Engineer: How does a binder grip a surface that mixes prolines and aromatic rings with charged glutamates? It has to cover the nonpolar parts without stranding a charge away from water. The target is PasA from Halopseudomonas formosensis, and the binder is a nanobody.

Target sequence: MADELYTRTNQALAFARLALGEWQQAAAATEIGAATRVAYHREHTVFHLYRGLLWLIQEVAEGYRWTLTGTQSVEQLLRAEQIERFPGPELAELAQLMQRSDSWVAGILSAWQQLQAPPARAGAAAGALIVGGAATPSWGLAEADAALASLRAQVERYRQNLQEW

Starting binder: QVQLVESGGGLVQPGGSLRLSCVASGFTSSPSWANWFRQAPGKEREFVAGVYIRMDFSYYADSVKGRFTVSRDDAKNTVYLQMNSLKPEDTGVYYCKRILRKEKNYLWGQGTQVTVSS

Co-folded model of the target and the binder:
Amino acid sequence: MADELYTRTNQALAFARLALGEWQQAAAATEIGAATRVAYHREHTVFHLYRGLLWLIQEVAEGYRWTLTGTQSVEQLLRAEQIERFPGPELAELAQLMQRSDSWVAGILSAWQQLQAPPARAGAAAGALIVGGAATPSWGLAEADAALASLRAQVERYRQNLQEW
Amino acid sequence: QVQLVESGGGLVQPGGSLRLSCVASGFTSSPSWANWFRQAPGKEREFVAGVYIRMDFSYYADSVKGRFTVSRDDAKNTVYLQMNSLKPEDTGVYYCKRILRKEKNYLWGQGTQVTVSS
């Protein structure tokens, strides 16, 4: 159980790094299809960042021997009711970050939600201010790179906290 | 021999204040965090507040936010719970809980009684 969660977290970080690198390469390309590859790699980057956060939460819960209830949703796992039932510094910090709209946690969750939403952003495809003709995503390479760095740092901090027990 | 000893409980009128202490002994290093729990008669223990030393972070149950404050004195290996604006529903036995580092287990104190009544 613990080895499985540890492996899943590491894999999500590695896959996010790979997808981000491919995104950077596609963003620098000018051939036909480059915009499609940007979108493809952006989605995979967001996907693996979200799953990395999900596995980190479960890894923390396993370290405390908690059985978290409910869905496999980061937002549900970090509800106030859940934090009060399973009080610990790691999940409480993540829940606090989720409440701050400028945090790396909120950024990953917002980007994930946008992938699930219908294409109500038709204005981006029809926008008069689109630089280079491609839709400008609300969450781009700089945000994804910072989020990956933050997630990696958090994984390291929380694993150190758990081992000091 | 590691121990946690709570103190500072007592009888107080509604609106009053108490300061609880949790003194740890037998530990060779500062623990990473401590939590306060309480238990009313016939109820399960419920989380009250936590202080997370390595993260410089405190967290409170909704029912006590704004009224209770956790703090610590690392030189004395002591964690405090300052309880203000006490209500009858705050009545219960208050416990501190800390971690045993090598066993990945928790240590509970014996508890201190807090009674809020007119």
């Amino acid at each position: 159980m613990a080895d499985e969660l540890y492996t899943r977290t590491n894999q999500a970080l590695a896959f996010a790094r790979l997808a981000l690198g491919e995104w950077q390469q596609a963003a620098a390309a000018t051939e036909i299809g480059a915009a499609t590859r940007v979108a493809y790699h952006r989605e995979h980057t967001v996907f693996h960042l979200y799953r990395g956060l999900l596995w980190l939460i479960q890894e923390v819960a396993e370290g405390y021997r908690w059985t978290l209830t409910g869905t496999q949703s980061v937002e549900q796992l970090l509800r106030a009711e859940q934090i009060e039932r399973f009080p610990g510094p790691e999940l409480a910090e993540l829940a606090q970050l989720m409440q701050r709209s400028d945090s790396w946690v909120a950024g990953i969750l917002s980007a994930w939600q946008q992938l699930q939403a219908p294409p109500a952003r038709a204005g981006a495809a029809a926008g008069a201010l689109i630089v280079g003709g491609a839709a400008t995503p609300s969450w781009g390479l700089a945000e994804a790179d910072a989020a990956l760095a933050s997630l990696r740092a958090q994984v390291e901090r929380y694993r150190q906290n758990l081992q000091e027990w | 021999q590691v121990q946690l000893v709570e103190s500072g409980g007592g009888l107080v009128q509604p609106g009053g204040s108490l300061r609880l202490s949790c003194v740890a002994s037998g530990f060779t290093s500062s623990p990473s965090w401590a939590n306060w729990f309480r238990q009313a008669p016939g109820k399960e223990r419920e989380f009250v507040a936590g202080v997370y030393i390595r993260m410089d972070f405190s967290y409170y149950a909704d029912s006590v936010k704004g009224r209770f404050t956790v703090s610590r004195d690392d030189a004395k290996n002591t964690v405090y719970l300052q309880m203000n604006s006490l209500k009858p529903e705050d009545t219960g036995v208050y416990y501190c809980k800390r971690i045993l580092r090598k066993e990945k287990n928790y240590l509970w104190g014996q508890g201190t009684q807090v009674t809020v009544s007119s």

Analyst: All structures and changes in binding here come from computation, not measurement. Numbering is sequential along each chain and follows no antibody scheme. Each variant is compared with the baseline, the best design so far.

Engineer: What do you anticipate from Tyr52Leu with Tyr59Val in the binder's CDR2?

Analyst: A decline in predicted binding. In the baseline, Tyr52 rests on the target's Gly88 and Pro89, and Tyr59 on its Ile83 and Ala92. The variant has no reliable pose, and the pair cannot separate the cost of each ring.

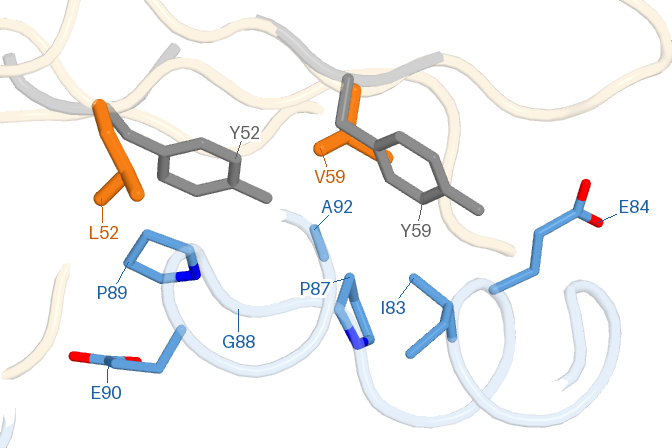
Tyr52Leu and Tyr59Val overlaid on the baseline pose near target Ile83, Pro89 and Ala92, with old side chains gray, new ones orange and target residues blue. Only one of the repeated predictions is pictured each time, with dashes for its possible hydrogen bonds; a bond that most other predictions lack is treated as absent in the text.

Engineer: Is Tyr52Leu alone a help, a hindrance or neither?

Analyst: A predicted hindrance. Leucine's contacts are uncertain, but a flat aromatic ring plausibly fits the target's Gly88 and Pro89 better than a branched chain does.

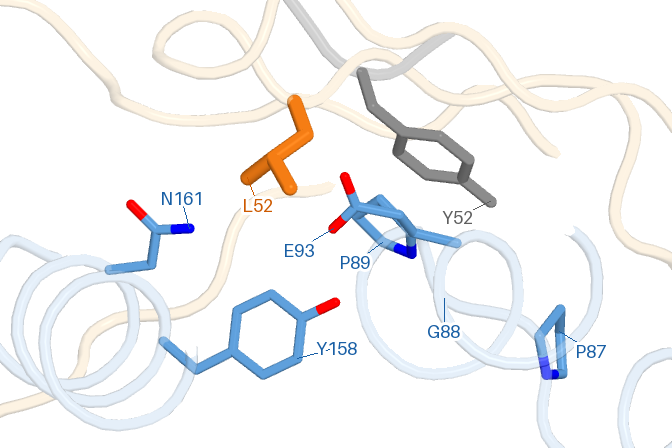
Tyr52Leu near target Gly88, Pro89 and Asn161.

Engineer: Does Phe57Tyr with Arg101His favor or disfavor binding?

Analyst: It is predicted to disfavor it. Phe57 in CDR2 lies against the target's helical Ala92, Glu93 and Gln96. Arg101 in CDR3 touches target Glu164 and Trp165, hydrogen bonding to the Glu164 backbone. The variant cannot be placed with confidence, and either substitution could be responsible.

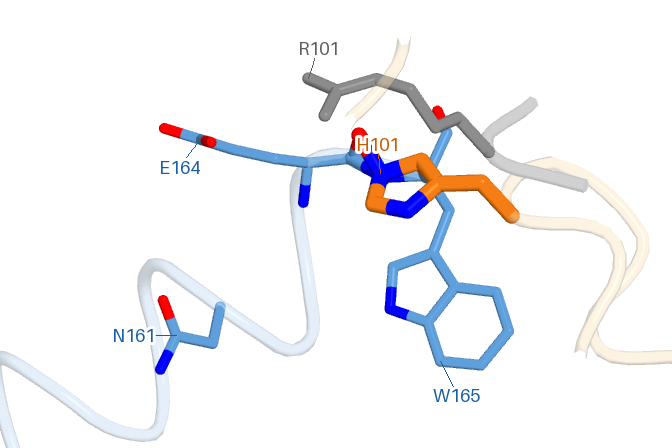
Arg101His near target Asn161, Glu164 and Trp165.

Engineer: Is Tyr59Glu likely to hurt the interaction?

Analyst: Yes, the prediction is worse. No dependable pose emerges, but a carboxylate seems a poor replacement for a ring covering the target's nonpolar Ile83 and Ala92.

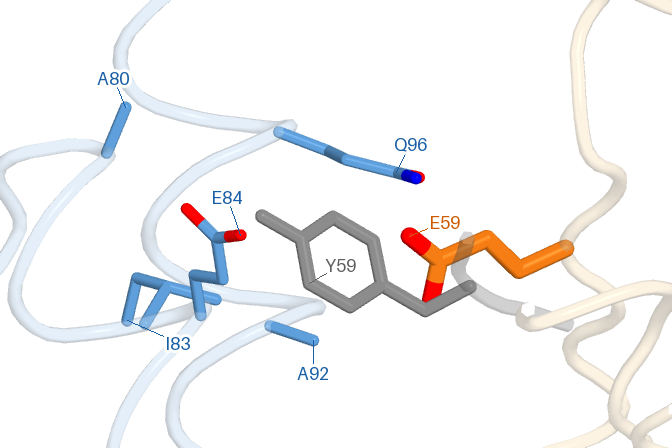
Tyr59Glu near target Ile83, Glu84 and Ala92.

Engineer: With Ser32Glu and Arg101Glu, does the binder hold more firmly?

Analyst: No, its modelled hold is far weaker. Ser32 in CDR1 has no persistent contact to lose, whereas Arg101 engages target Glu164 and Trp165. Added negative charge may be repelled by this acidic site, though the new geometry is unresolved.

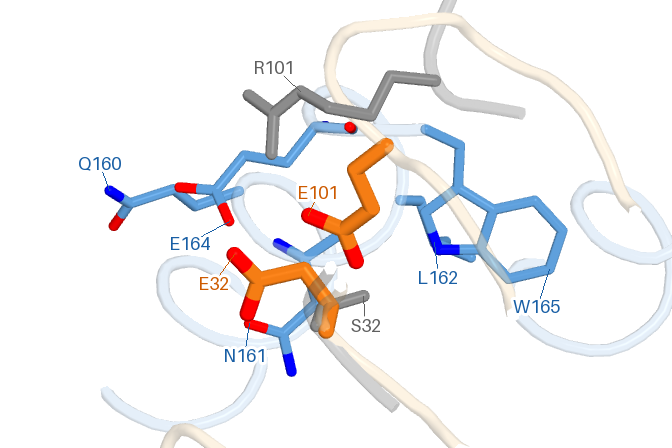
Ser32Glu and Arg101Glu overlaid on the baseline pose near target Asn161, Glu164 and Trp165.

Engineer: What outcome do you expect from Arg54His in CDR2?

Analyst: A predicted improvement, and it becomes the baseline. Arginine forms a salt bridge with target Glu164, while histidine only grazes that residue, so the contacts do not explain the gain. In general, an exposed salt bridge can be worth little because water already solvates both charges.

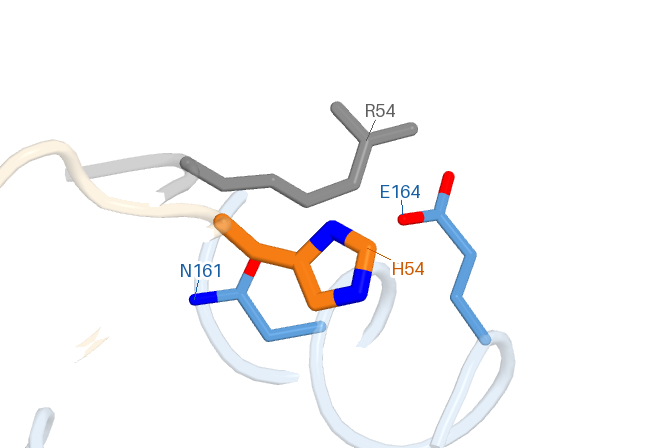
Arg54His near target Asn161 and Glu164.

Engineer: What is your verdict on Trp33Arg in CDR1?

Analyst: A large hindrance to computed binding. Trp33 spreads over the target's Tyr64, Gly88 and Pro89, and the arginine variant has no trustworthy placement. In this baseline, arginine apparently cannot make up for the lost packing.

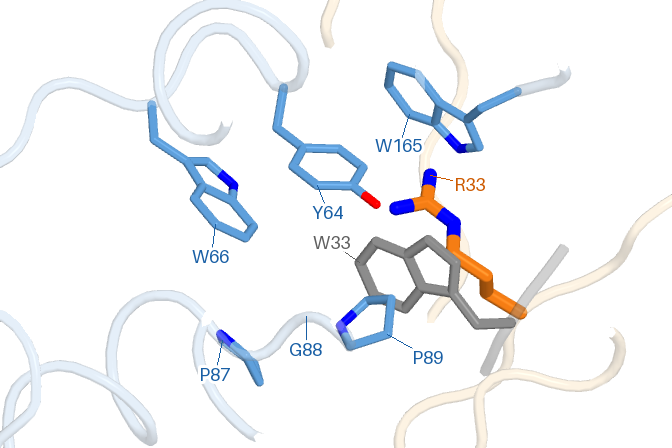
Trp33Arg overlaid on the baseline pose near target Tyr64, Gly88 and Pro89.

Engineer: Comment on whether Asn35Tyr, also in CDR1, favors binding.

Analyst: It strongly disfavors predicted binding. Asn35 sits against target Pro87 and hydrogen bonds to its backbone. A bulky tyrosine might break that bond and crowd the loop, although its position is uncertain.

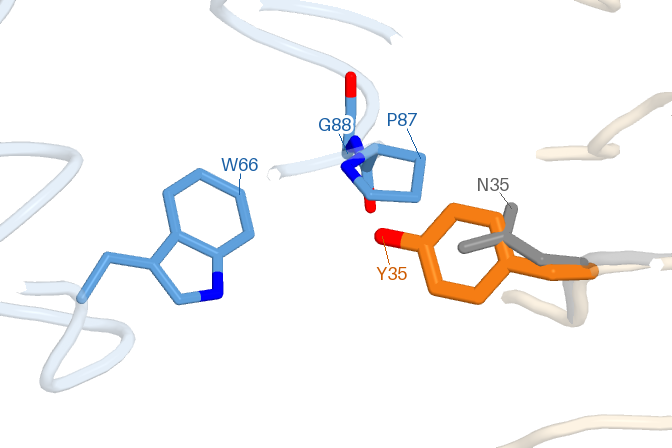
Asn35Tyr overlaid on the baseline pose near target Trp66, Pro87 and Gly88.

Engineer: Is Arg101Leu likely to hurt?

Analyst: No, it is predicted to help, and it joins His54 in the baseline. Leucine gives up arginine's hold on target Glu164, keeps Trp165 and reaches Tyr64 and Leu162. Those three offer a hydrophobic patch, which probably suits a nonpolar side chain. The binder's Trp33 also gains contact with target Trp165, and the binder's Lys104 now packs against target Arg65.

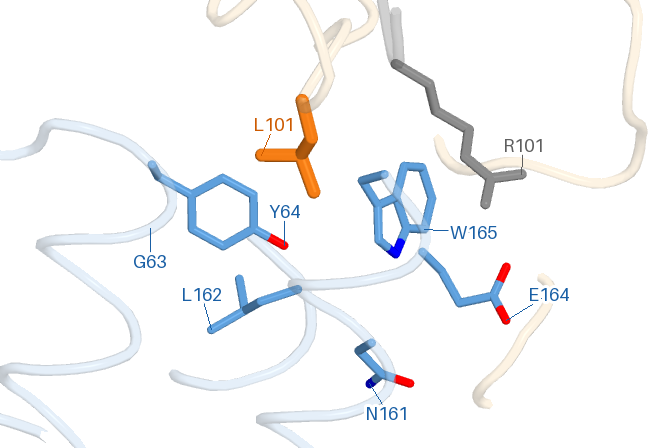
Arg101Leu near target Tyr64, Leu162 and Trp165.

Engineer: Do Phe57Val and Leu101Glu give a firmer hold?

Analyst: No, the expected hold is much weaker, with no well-defined pose. Valine offers less surface to the target helix around Ala92, and glutamate brings charge to the patch that leucine covers. Either or both could account for the loss.

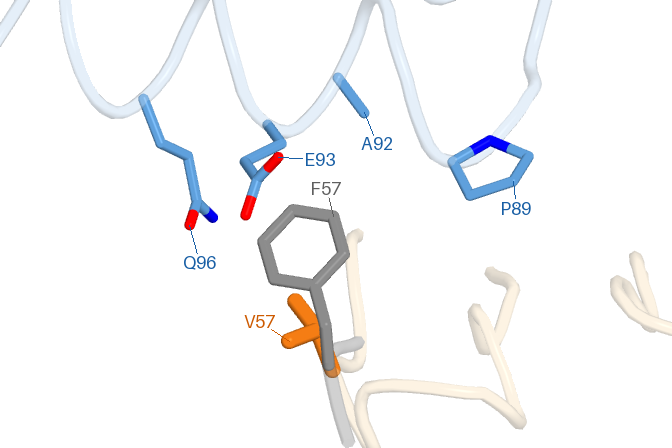
Phe57Val overlaid on the baseline pose near target Pro89, Ala92, Glu93 and Gln96.

Engineer: What do you anticipate from His54Gly?

Analyst: A steep predicted decline. In the current baseline, His54 leans on target Trp165. Glycine removes that side chain and may loosen CDR2, but there is no reliable pose to confirm this.

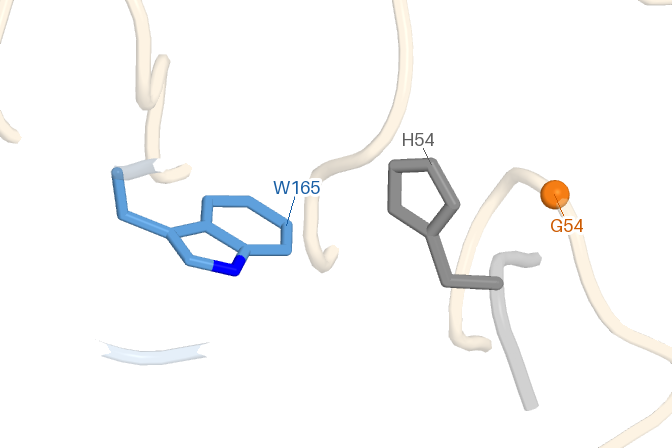
His54Gly overlaid on the baseline pose near target Trp165.

Engineer: Is Trp33Arg with Asp56Tyr a help, a hindrance or neither?

Analyst: A major hindrance in the prediction. The pair removes a ring touching target Tyr64, Gly88, Pro89 and Trp165, while Asp56 in CDR2 has no lasting contact. The new contacts are uncertain, though the earlier result for Trp33Arg makes it the likelier cause.

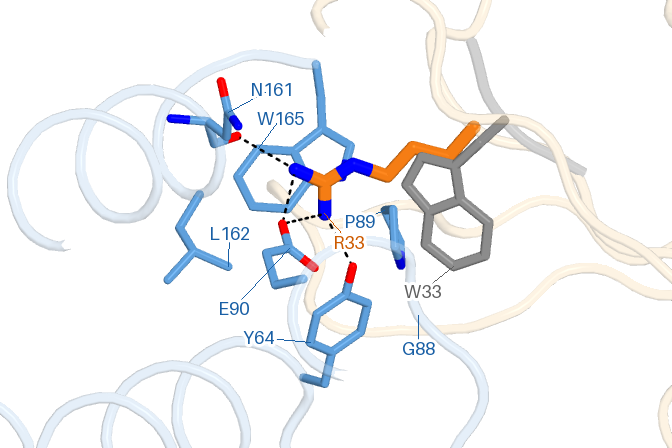
Trp33Arg near target Tyr64, Pro89, Glu90 and Trp165.

Engineer: Do Ile99Leu and Glu103Phe in CDR3 favor or disfavor binding?

Analyst: They heavily disfavor modelled binding. Leucine meets target Tyr64 as isoleucine does, and neither residue at binder position 103 steadily touches the target. The contacts leave this loss unexplained.

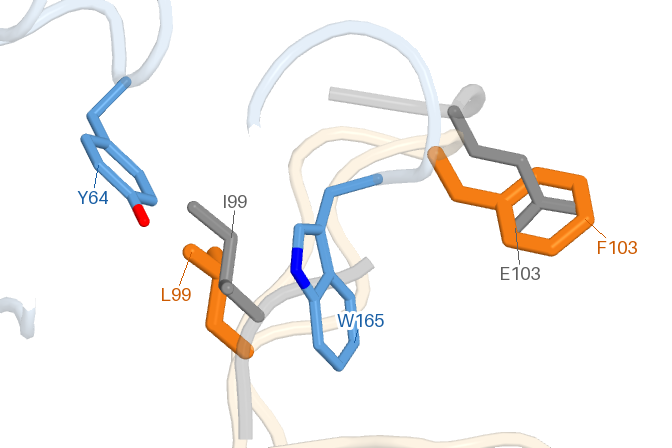
Ile99Leu and Glu103Phe with target Tyr64 and Trp165.

Engineer: Is Asp56Tyr alone likely to hurt?

Analyst: No, predicted binding stays about the same, and the baseline keeps Asp56. Neither side chain makes a lasting target contact, which probably explains the indifference.

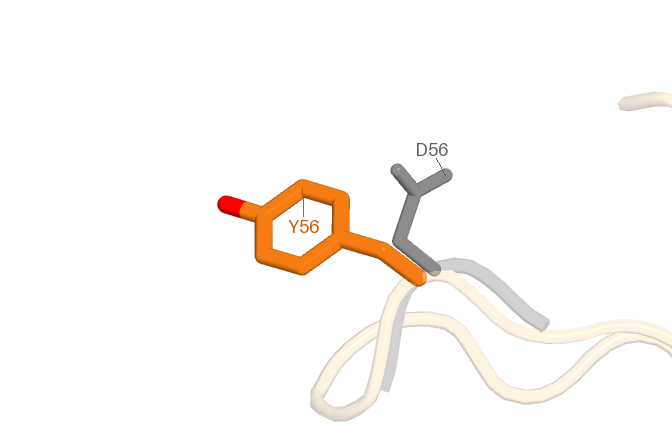
Asp56Tyr, with no target residue close enough to draw.

Engineer: With Trp33Arg and Met55Asn, does the binder hold more firmly?

Analyst: Yes, it is predicted to, and both enter the baseline. Arg33 retains packing against target Tyr64 and Pro89, forms a salt bridge with Glu90, and hydrogen bonds to Tyr64 and the Asn161 backbone. In CDR2, Met55 touches target Pro89 and Glu93, whereas Asn55 has no steady partner.

Other contacts shift too. The binder's Ser32 gains a hydrogen bond to the target's Trp165 backbone, and binder Tyr52 gains one to target Asn161. Binder Asn35 and Phe37 release target Pro87. Since Trp33Arg fares badly in both variants that keep Met55, replacing methionine may allow a seating that suits arginine. That remains an inference, as Met55Asn never appears alone.

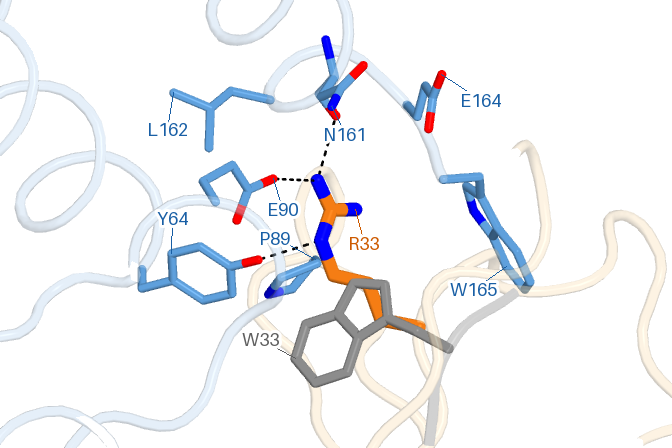
Trp33Arg near target Tyr64, Pro89, Glu90 and Asn161.

Engineer: Which design is best overall?

Analyst: The one carrying Trp33Arg, Arg54His, Met55Asn and Arg101Leu. Its predicted binding is far better than that of the starting design, and its interface is modelled with confidence.

Final binder: QVQLVESGGGLVQPGGSLRLSCVASGFTSSPSRANWFRQAPGKEREFVAGVYIHNDFSYYADSVKGRFTVSRDDAKNTVYLQMNSLKPEDTGVYYCKRILLKEKNYLWGQGTQVTVSS

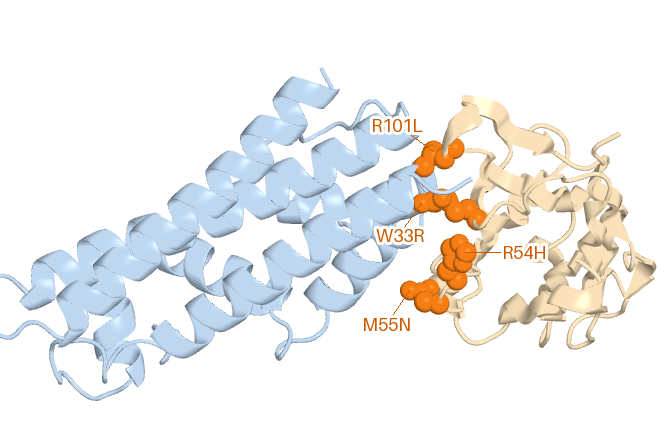
The whole final complex, with the target pale blue, the binder pale orange and side chains that differ from the start as orange spheres.

Engineer: What does this target want from a binder?

Analyst: The predictions favor aromatic rings around the target's Pro89 and the adjoining helix, supplied by binder Tyr52, Phe57 and Tyr59. Single substitutions support both tyrosines, while Phe57 changes only in pairs. They also favor nonpolar Leu101 against target Tyr64 and Leu162, and histidine over arginine or glycine at binder position 54, where it ends up hydrogen bonded to target Glu164. Binder Arg33, paired with target Glu90, is favored only alongside Asn55; with Met55, tryptophan does much better.

The predictions argue against glutamate at binder position 59 and tyrosine at 35. Glutamate at 101 and the combination of Ile99Leu with Glu103Phe also look best avoided, though that evidence comes only from paired substitutions.